# Side-chain swaps in a nanobody against a Paenibacillus nuclease domain

The target is the Phage-Barnase-EndoU-ColicinE5/D-RelE like nuclease 3 domain-containing protein from Paenibacillus.

Target sequence, possibly a single domain of the protein: MTSDRVIIGRVTEEVLSMLSLSYGEKEIVLWKDRIKYLDKHRADFSSDEAFEKHIKLIPQIIEKPDYVGLHPKGDSIQYIKRIDELMLVAVRISNNKNWAFRSSYPISQETFDTYIASGSVKRVDEDS

Starting nanobody, numbered sequentially rather than by an antibody scheme: EVQLVESGGGLVQAGGSLRLSCVASGIGYFSYRMAWYRQPPGNERDWVATISDIRIKYADSVKGRFTVSRDNAKNTLYLQMNSLEPEDTATYYCWDVENEIWGQGTLVTVSS

Predicted structure:
Amino acid sequence: MTSDRVIIGRVTEEVLSMLSLSYGEKEIVLWKDRIKYLDKHRADFSSDEAFEKHIKLIPQIIEKPDYVGLHPKGDSIQYIKRIDELMLVAVRISNNKNWAFRSSYPISQETFDTYIASGSVKRVDEDS
Amino acid sequence: EVQLVESGGGLVQAGGSLRLSCVASGIGYFSYRMAWYRQPPGNERDWVATISDIRIKYADSVKGRFTVSRDNAKNTLYLQMNSLEPEDTATYYCWDVENEIWGQGTLVTVSS
Repeated sequence: MTSDRVIIGRVTEEVLSMLSLSYGEKEIVLWKDRIKYLDKHRADFSSDEAFEKHIKLIPQIIEKPDYVGLHPKGDSIQYIKRIDELMLVAVRISNNKNWAFRSSYPISQETFDTYIASGSVKRVDEDS
Repeated sequence: EVQLVESGGGLVQAGGSLRLSCVASGIGYFSYRMAWYRQPPGNERDWVATISDIRIKYADSVKGRFTVSRDNAKNTLYLQMNSLEPEDTATYYCWDVENEIWGQGTLVTVSS
């Protein structure tokens, strides 16, 4: 099974606390069959080069996000960081030992502003 | 649960036009990222177009002939297909990229 997945980060106690989630820390795994699904987001980027660049940065976004939040359905953590585009990384919340990478794609400034205004995402590092 | 229902498919002669619709129903809403795919008979689903809050992109095979658009007030995604060719024959599906939901499909048959 380890050949079928890659560990790409961890949901830290800090992030869990910020989101009021009652779990211990979780490793985040990217399942190989999910890579095909991630490719459906290729058209969300300005070019294939932009897609490849930003996909490589997913671990960095998880490690040091600018913002974190919960999807309105409550089933995913959203990590947000500005690279060239404003990137979102979704991690599925579950009762499993490890949580799974769900998807990643760019969002517009208007969409981000909506998330901020609704309180669905919170700034990280504001308190330090 | 969000359900996606496509409509507007049918039989059309080559060179003709069709407009497909995809309506979201149930308790959900369209995400900001919606796509059209198509599945020719006996083949895999091929990407056709994607519309998001940032950009619109098309497959090379349909660029200039197909136009995707949306009406958020009606929760409806559209695909305007012009200059249809027999190779456009397929079942067309809408795909909610963020919610990961397929529609049921609508068949388009382009006769020569």

All structures and effects on binding described here are computed predictions, not measurements.

1. The first design, R55T/K57R in CDR2, is expected to be a weaker binder than the starting sequence. The binder's Arg55 forms a salt bridge with target Glu85, hydrogen-bonds to the Asp44 backbone and lies along Asp44, Phe45 and Ser46. Its neighbour Lys57 rests on target Ala43 and hydrogen-bonds to the Phe45 backbone. Threonine lacks arginine's reach and charge, a plausible cost, but the variant cannot be placed reliably and the two swaps cannot be separated.

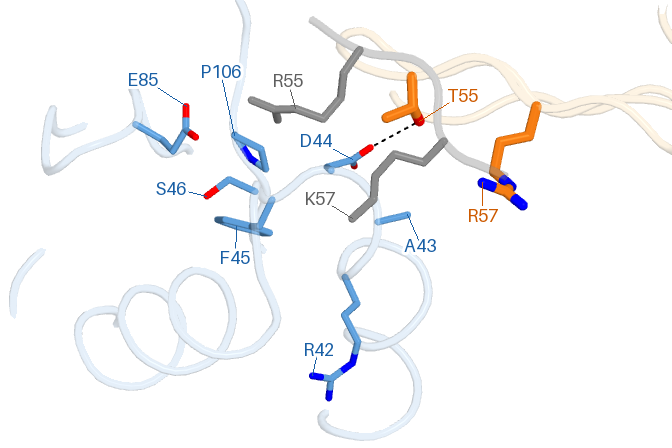
R55T/K57R near target Asp44, Phe45 and Glu85, with old side chains gray, new ones orange and target residues blue. Each close-up shows one of several predicted models, with close polar atoms joined by dashes; the text follows the consensus of the predictions, so the two can differ.

2. With Y32S, predicted binding is reduced. The binder's Tyr32, in CDR1, leans against Thr111 on a target helix. Serine may be too short to replace that contact, although its position in the complex is uncertain.

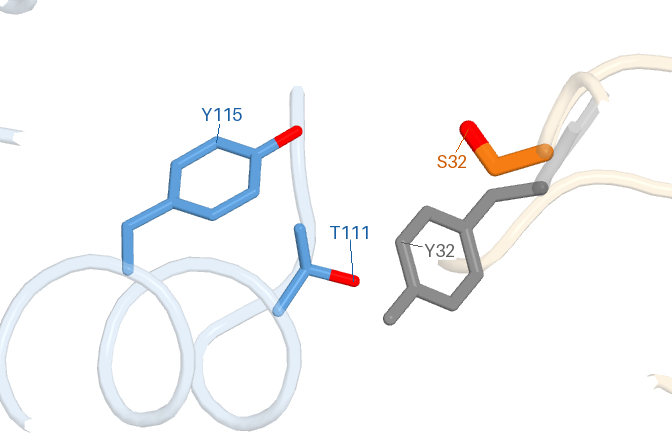
Y32S beside target Thr111 and Tyr115.

3. K57E is predicted to destabilize the complex severely. Lysine's ammonium group can donate a hydrogen bond to the backbone of target Phe45, whereas a carboxylate cannot and would be repelled by carbonyl oxygens. No dependable binding mode emerges, but the charge reversal suggests that this site favors a cationic donor.

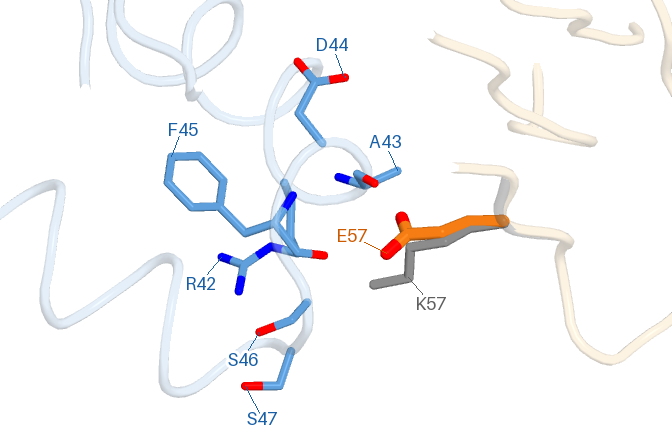
K57E, overlaid on the earlier pose, near target Ala43 and Phe45.

4. Y32W gives a poorer predicted binder, with no well-defined placement. Tryptophan keeps an aromatic ring at the position facing target Thr111 but enlarges it. Since serine also loses ground, neither shrinking nor expanding the side chain appears sufficient to help.

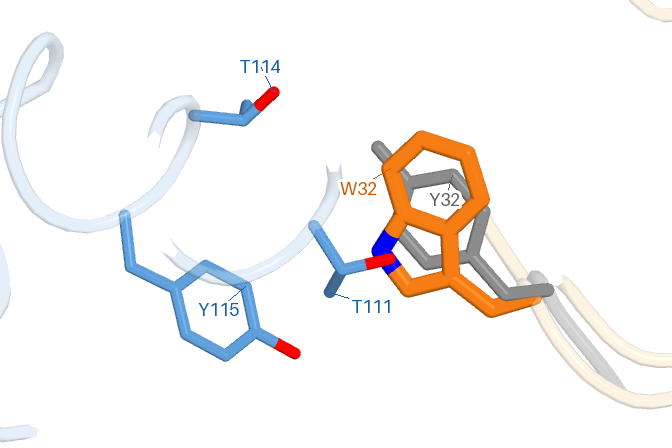
Y32W beside target Thr111, Thr114 and Tyr115.

5. The modelled interface deteriorates sharply with K57V/V97T. Valine at binder position 57 has no side-chain donor for the target's Phe45 backbone, while threonine puts a hydroxyl where Val97, in CDR3, offers a nonpolar surface to target His41. Either could matter, and the model is too uncertain to show which.

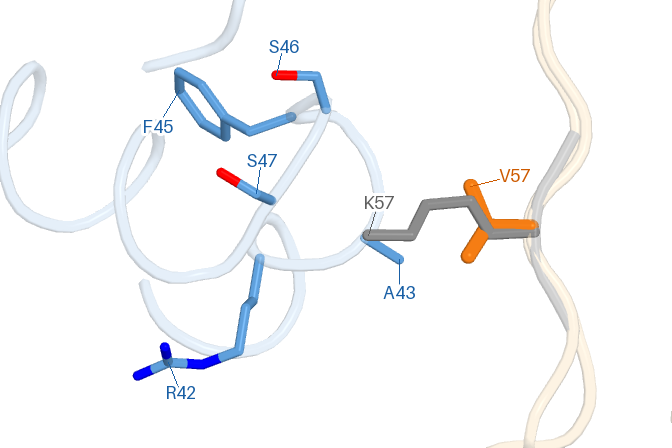
K57V, overlaid on the earlier pose, near target Ala43 and Phe45.

6. S52R/K57N is expected to be a much weaker binder. The binder's Ser52, in CDR2, only grazes target Asp44. Arginine might pair with that acid but needs far more room, and asparagine at 57 is shorter than lysine and uncharged. Crowding and lost hydrogen bonding both remain conjectures, as the design finds no convincing fit.

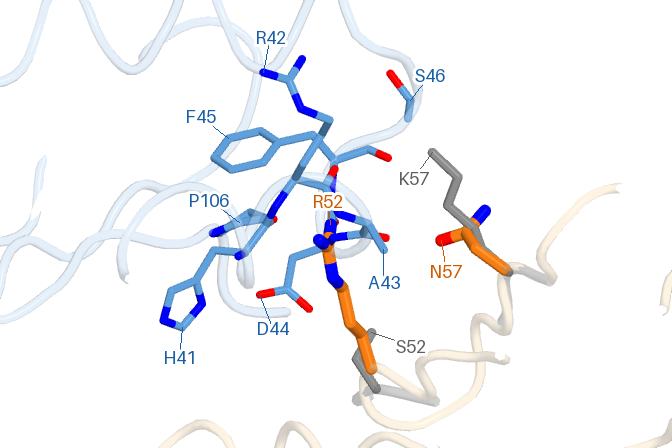
S52R/K57N, overlaid on the earlier pose, near target Ala43, Asp44 and Phe45.

7. For D53A/E100M, predicted binding is greatly reduced. Asp53, in the binder's CDR2, hydrogen-bonds to target Thr111 and to both the backbone and side chain of Ser108. Glu100, in CDR3, forms a salt bridge with target Arg34 and lies against target Tyr37. The nonpolar replacements cannot reproduce those polar bonds, which probably explains why no clear complex is predicted, though each swap's share is unknown.

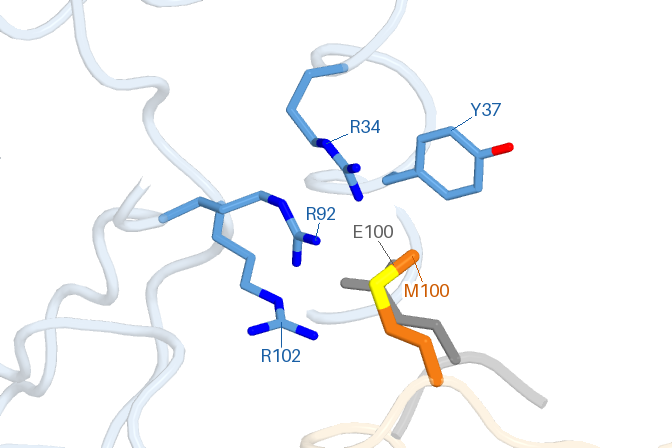
E100M near target Arg34 and Tyr37.

8. Y32D/T50A is a poorer predicted binder, so the starting sequence remains the parent. Aspartate replaces the ring next to target Thr111 with a negative charge, and alanine trims Thr50, a CDR2 residue that sits against target Ala43. Both contacts probably shrink, but the resulting arrangement is unresolved.

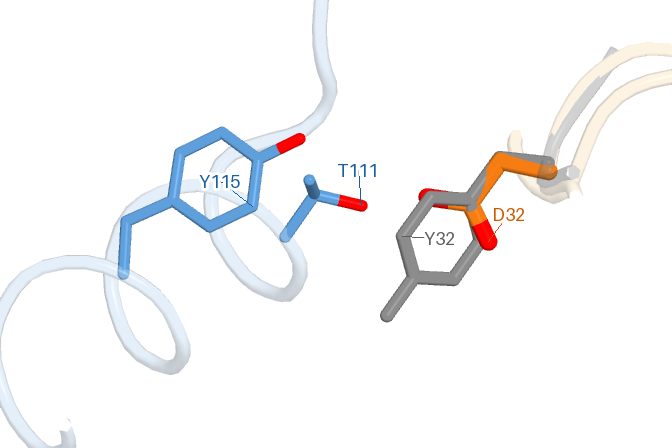
Y32D, overlaid on the earlier pose, beside target Thr111 and Tyr115.

9. With Y32N/T50A the modelled interface improves, and this design becomes the parent sequence. The binder's Asn32 now only brushes target Thr111, and Ala50 has little contact with Ala43, so the contacts do not explain the gain. They do suggest that the Tyr32 ring is dispensable in this setting. Design 8 differs only at position 32, showing that, alongside Ala50, the neutral amide is preferred to the carboxylate. What T50A contributes by itself is unknown.

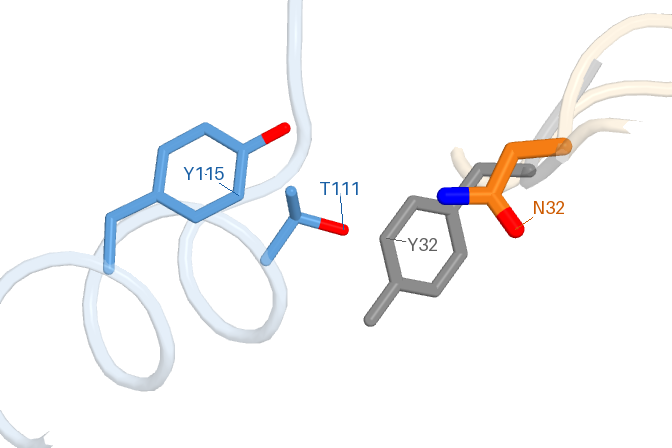
Y32N beside target Thr111 and Tyr115.

10. S52R/I54T is predicted to destabilize the complex strongly, leaving its geometry in doubt. The binder's Ile54, in CDR2, covers target Pro106, Ile107 and Ser108, and threonine offers that stretch less hydrocarbon. Arginine again replaces the small serine near target Asp44. Both designs carrying it fare badly, but each includes another swap.

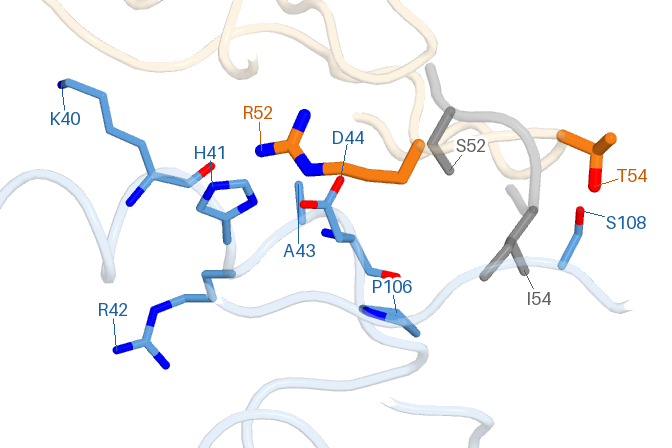
S52R/I54T, overlaid on the earlier pose, near target Asp44, Pro106 and Ser108.

11. E100Y makes a far poorer predicted binder. Tyrosine could in principle stack with target Tyr37, but it gives up the salt bridge to Arg34, and no trustworthy orientation is found. This single swap, consistent with design 7, points to a need for negative charge at binder position 100.

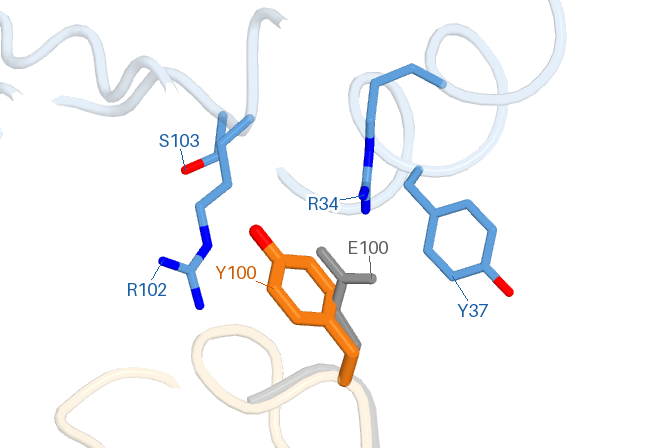
E100Y, overlaid on the earlier pose, near target Arg34 and Tyr37.

12. S52G is predicted to stabilize the complex and is carried forward. Glycine, like serine, hardly meets target Asp44, and the differences appear in its neighbours. Arg33, in the binder's CDR1, gains a salt bridge with Asp44, while Arg55 stops packing against that residue but keeps the hydrogen bond to its backbone. Removing the serine side chain may give Arg33 the space or loop flexibility to complete the ion pair.

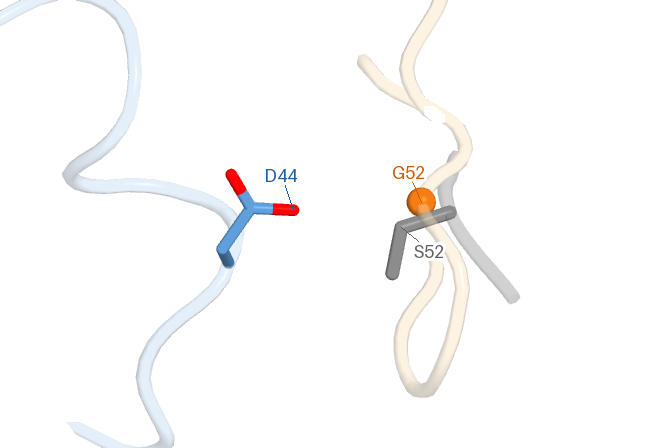
S52G beside target Asp44.

13. Predicted binding is markedly reduced by I54Q. Glutamine brings a flexible, polar amide to the place where the binder's isoleucine meets target Pro106, Ile107 and Ser108. Although the variant's contacts cannot be read with confidence, the result agrees with design 10 in suggesting that this patch prefers a hydrophobic partner.

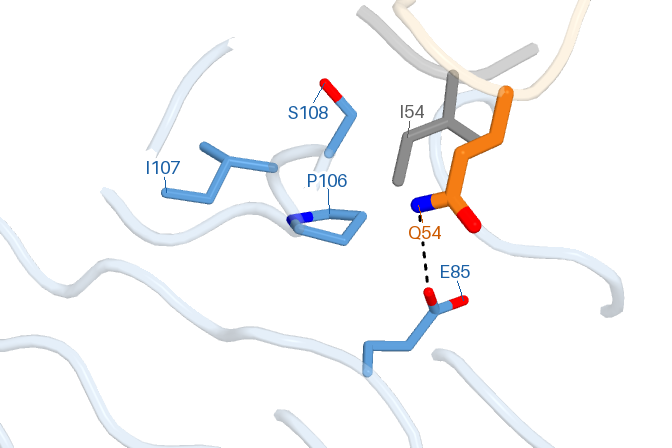
I54Q near target Pro106, Ile107 and Ser108.

14. Under R33Y/E98H the modelled interface deteriorates badly. The binder's Arg33 pairs with target Asp44, packs against Asp44 and Tyr105, and hydrogen-bonds to the Pro106 backbone, a combination that tyrosine cannot supply. In the parent sequence, Glu98 of CDR3 makes a backbone hydrogen bond to target Arg102, which histidine might retain. Losing the arginine therefore seems the likelier cause, but no credible structure confirms it.

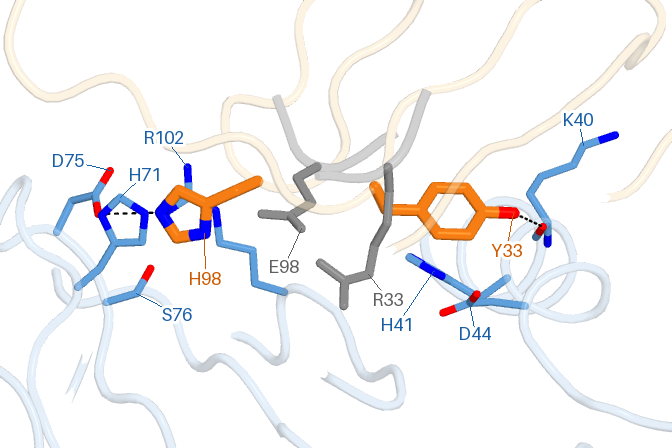
R33Y/E98H near target His41, Asp44 and Arg102.

15. R55S/K57Y is expected to be a far weaker binder, and its docking is ambiguous. Serine cannot form Arg55's salt bridge with target Glu85. Tyrosine is a bulky, neutral substitute for Lys57, which in the parent sequence hydrogen-bonds to the backbone of target Phe45 and Ser46. Removing both CDR2 cations probably loosens the hold on this target loop.

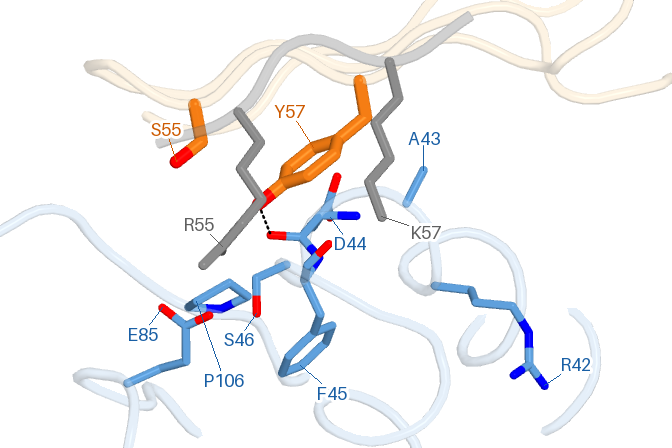
R55S/K57Y near target Phe45, Ser46 and Glu85.

16. R33V/R55Y also yields a much poorer predicted binder. The two binder arginines engage target Asp44 differently, Arg33 through its carboxylate and Arg55 through its backbone, and Arg55 also pairs with Glu85. Neither valine nor tyrosine can offset those acidic groups, a likely reason that the model fails to settle on a fit.

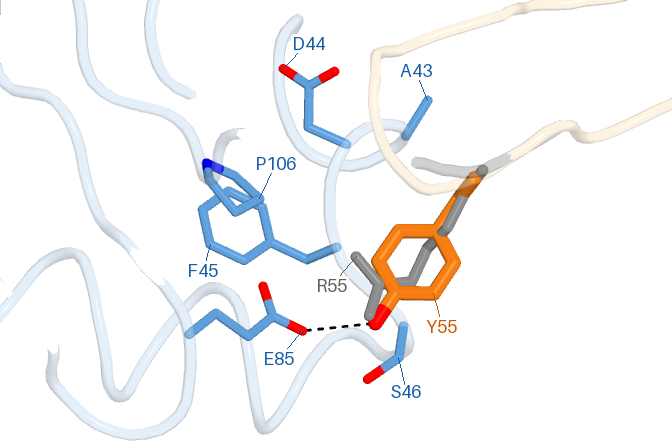
R55Y near target Asp44, Phe45 and Glu85.

17. I54L/K57R is expected to be a stronger binder and becomes the parent sequence. The binder's Leu54 covers target Pro106, Ile107 and Ser108 just as isoleucine does. Arg57 keeps the Ala43 contact and the Phe45 backbone bond, exchanges the Ser46 backbone bond for one to Arg42, and adds a salt bridge with target Asp48. The longer reach and multiple donors of arginine offer an explanation, although leucine may contribute too. K57R also appears in design 1, which suggests that the loss there comes from removing Arg55.

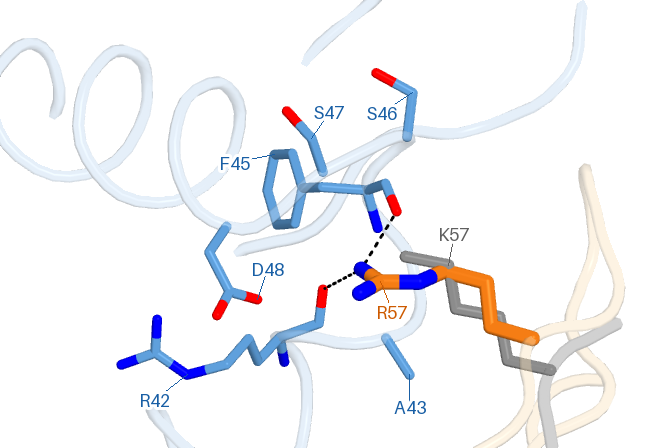
K57R near target Arg42, Phe45 and Asp48.

18. R33I is predicted to destabilize the complex greatly and is not retained. Isoleucine might still touch target Tyr105, but its side chain can neither pair with Asp44 nor hydrogen-bond to the Pro106 backbone, and the binding mode becomes indeterminate. This lone swap supports the inference from designs 14 and 16 that binder position 33 needs arginine's polar tip.

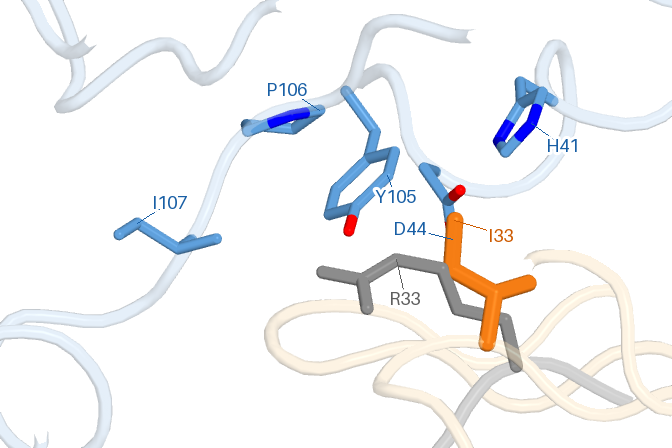
R33I near target Asp44, Tyr105 and Pro106.

Design 17, carrying Y32N/T50A/S52G/I54L/K57R, is the best overall. It is a far better predicted binder than the starting nanobody, with moderate confidence in the modelled interface.

Final sequence: EVQLVESGGGLVQAGGSLRLSCVASGIGYFSNRMAWYRQPPGNERDWVAAIGDLRIRYADSVKGRFTVSRDNAKNTLYLQMNSLEPEDTATYYCWDVENEIWGQGTLVTVSS

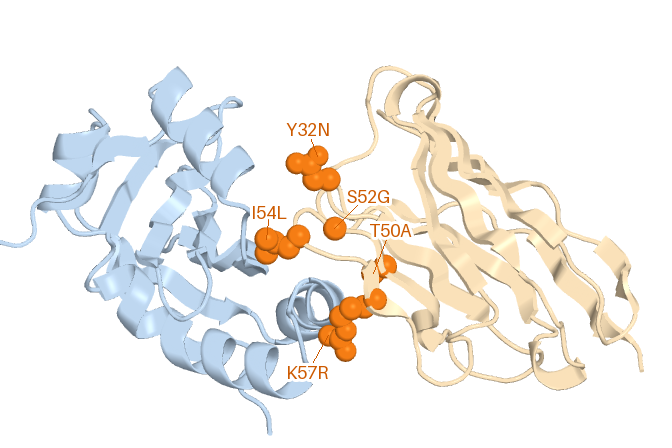
The final complex, with the target pale blue, the binder pale orange and side chains that differ from the start as orange spheres.

The predictions favor a binder that meets the target's acids with long, cationic side chains: Arg33 for Asp44, Arg55 for Glu85 and Arg57 for Asp48, each also hydrogen-bonding to the target backbone. They favor an acid at binder position 100, opposite target Arg34, and leucine or isoleucine at 54, over target Pro106 to Ser108. The binder's Asp53 supplies hydrogen bonds to target Ser108 and Thr111, although it is never varied alone. Glycine suits position 52, and Asn32 is favored together with Ala50.

The remaining contacts are packing interactions whose individual value is untested. The binder's Trp47 meets target Ala43, Val97 meets His41, Trp95 meets target Tyr37 and Lys40, and the framework residues Tyr37 and Trp102 also meet Lys40.

The predictions argue against removing the positive charge at binder position 33, 55 or 57, and against neutralizing Glu100. They also disfavor a polar side chain at 54 and, less certainly, arginine at 52.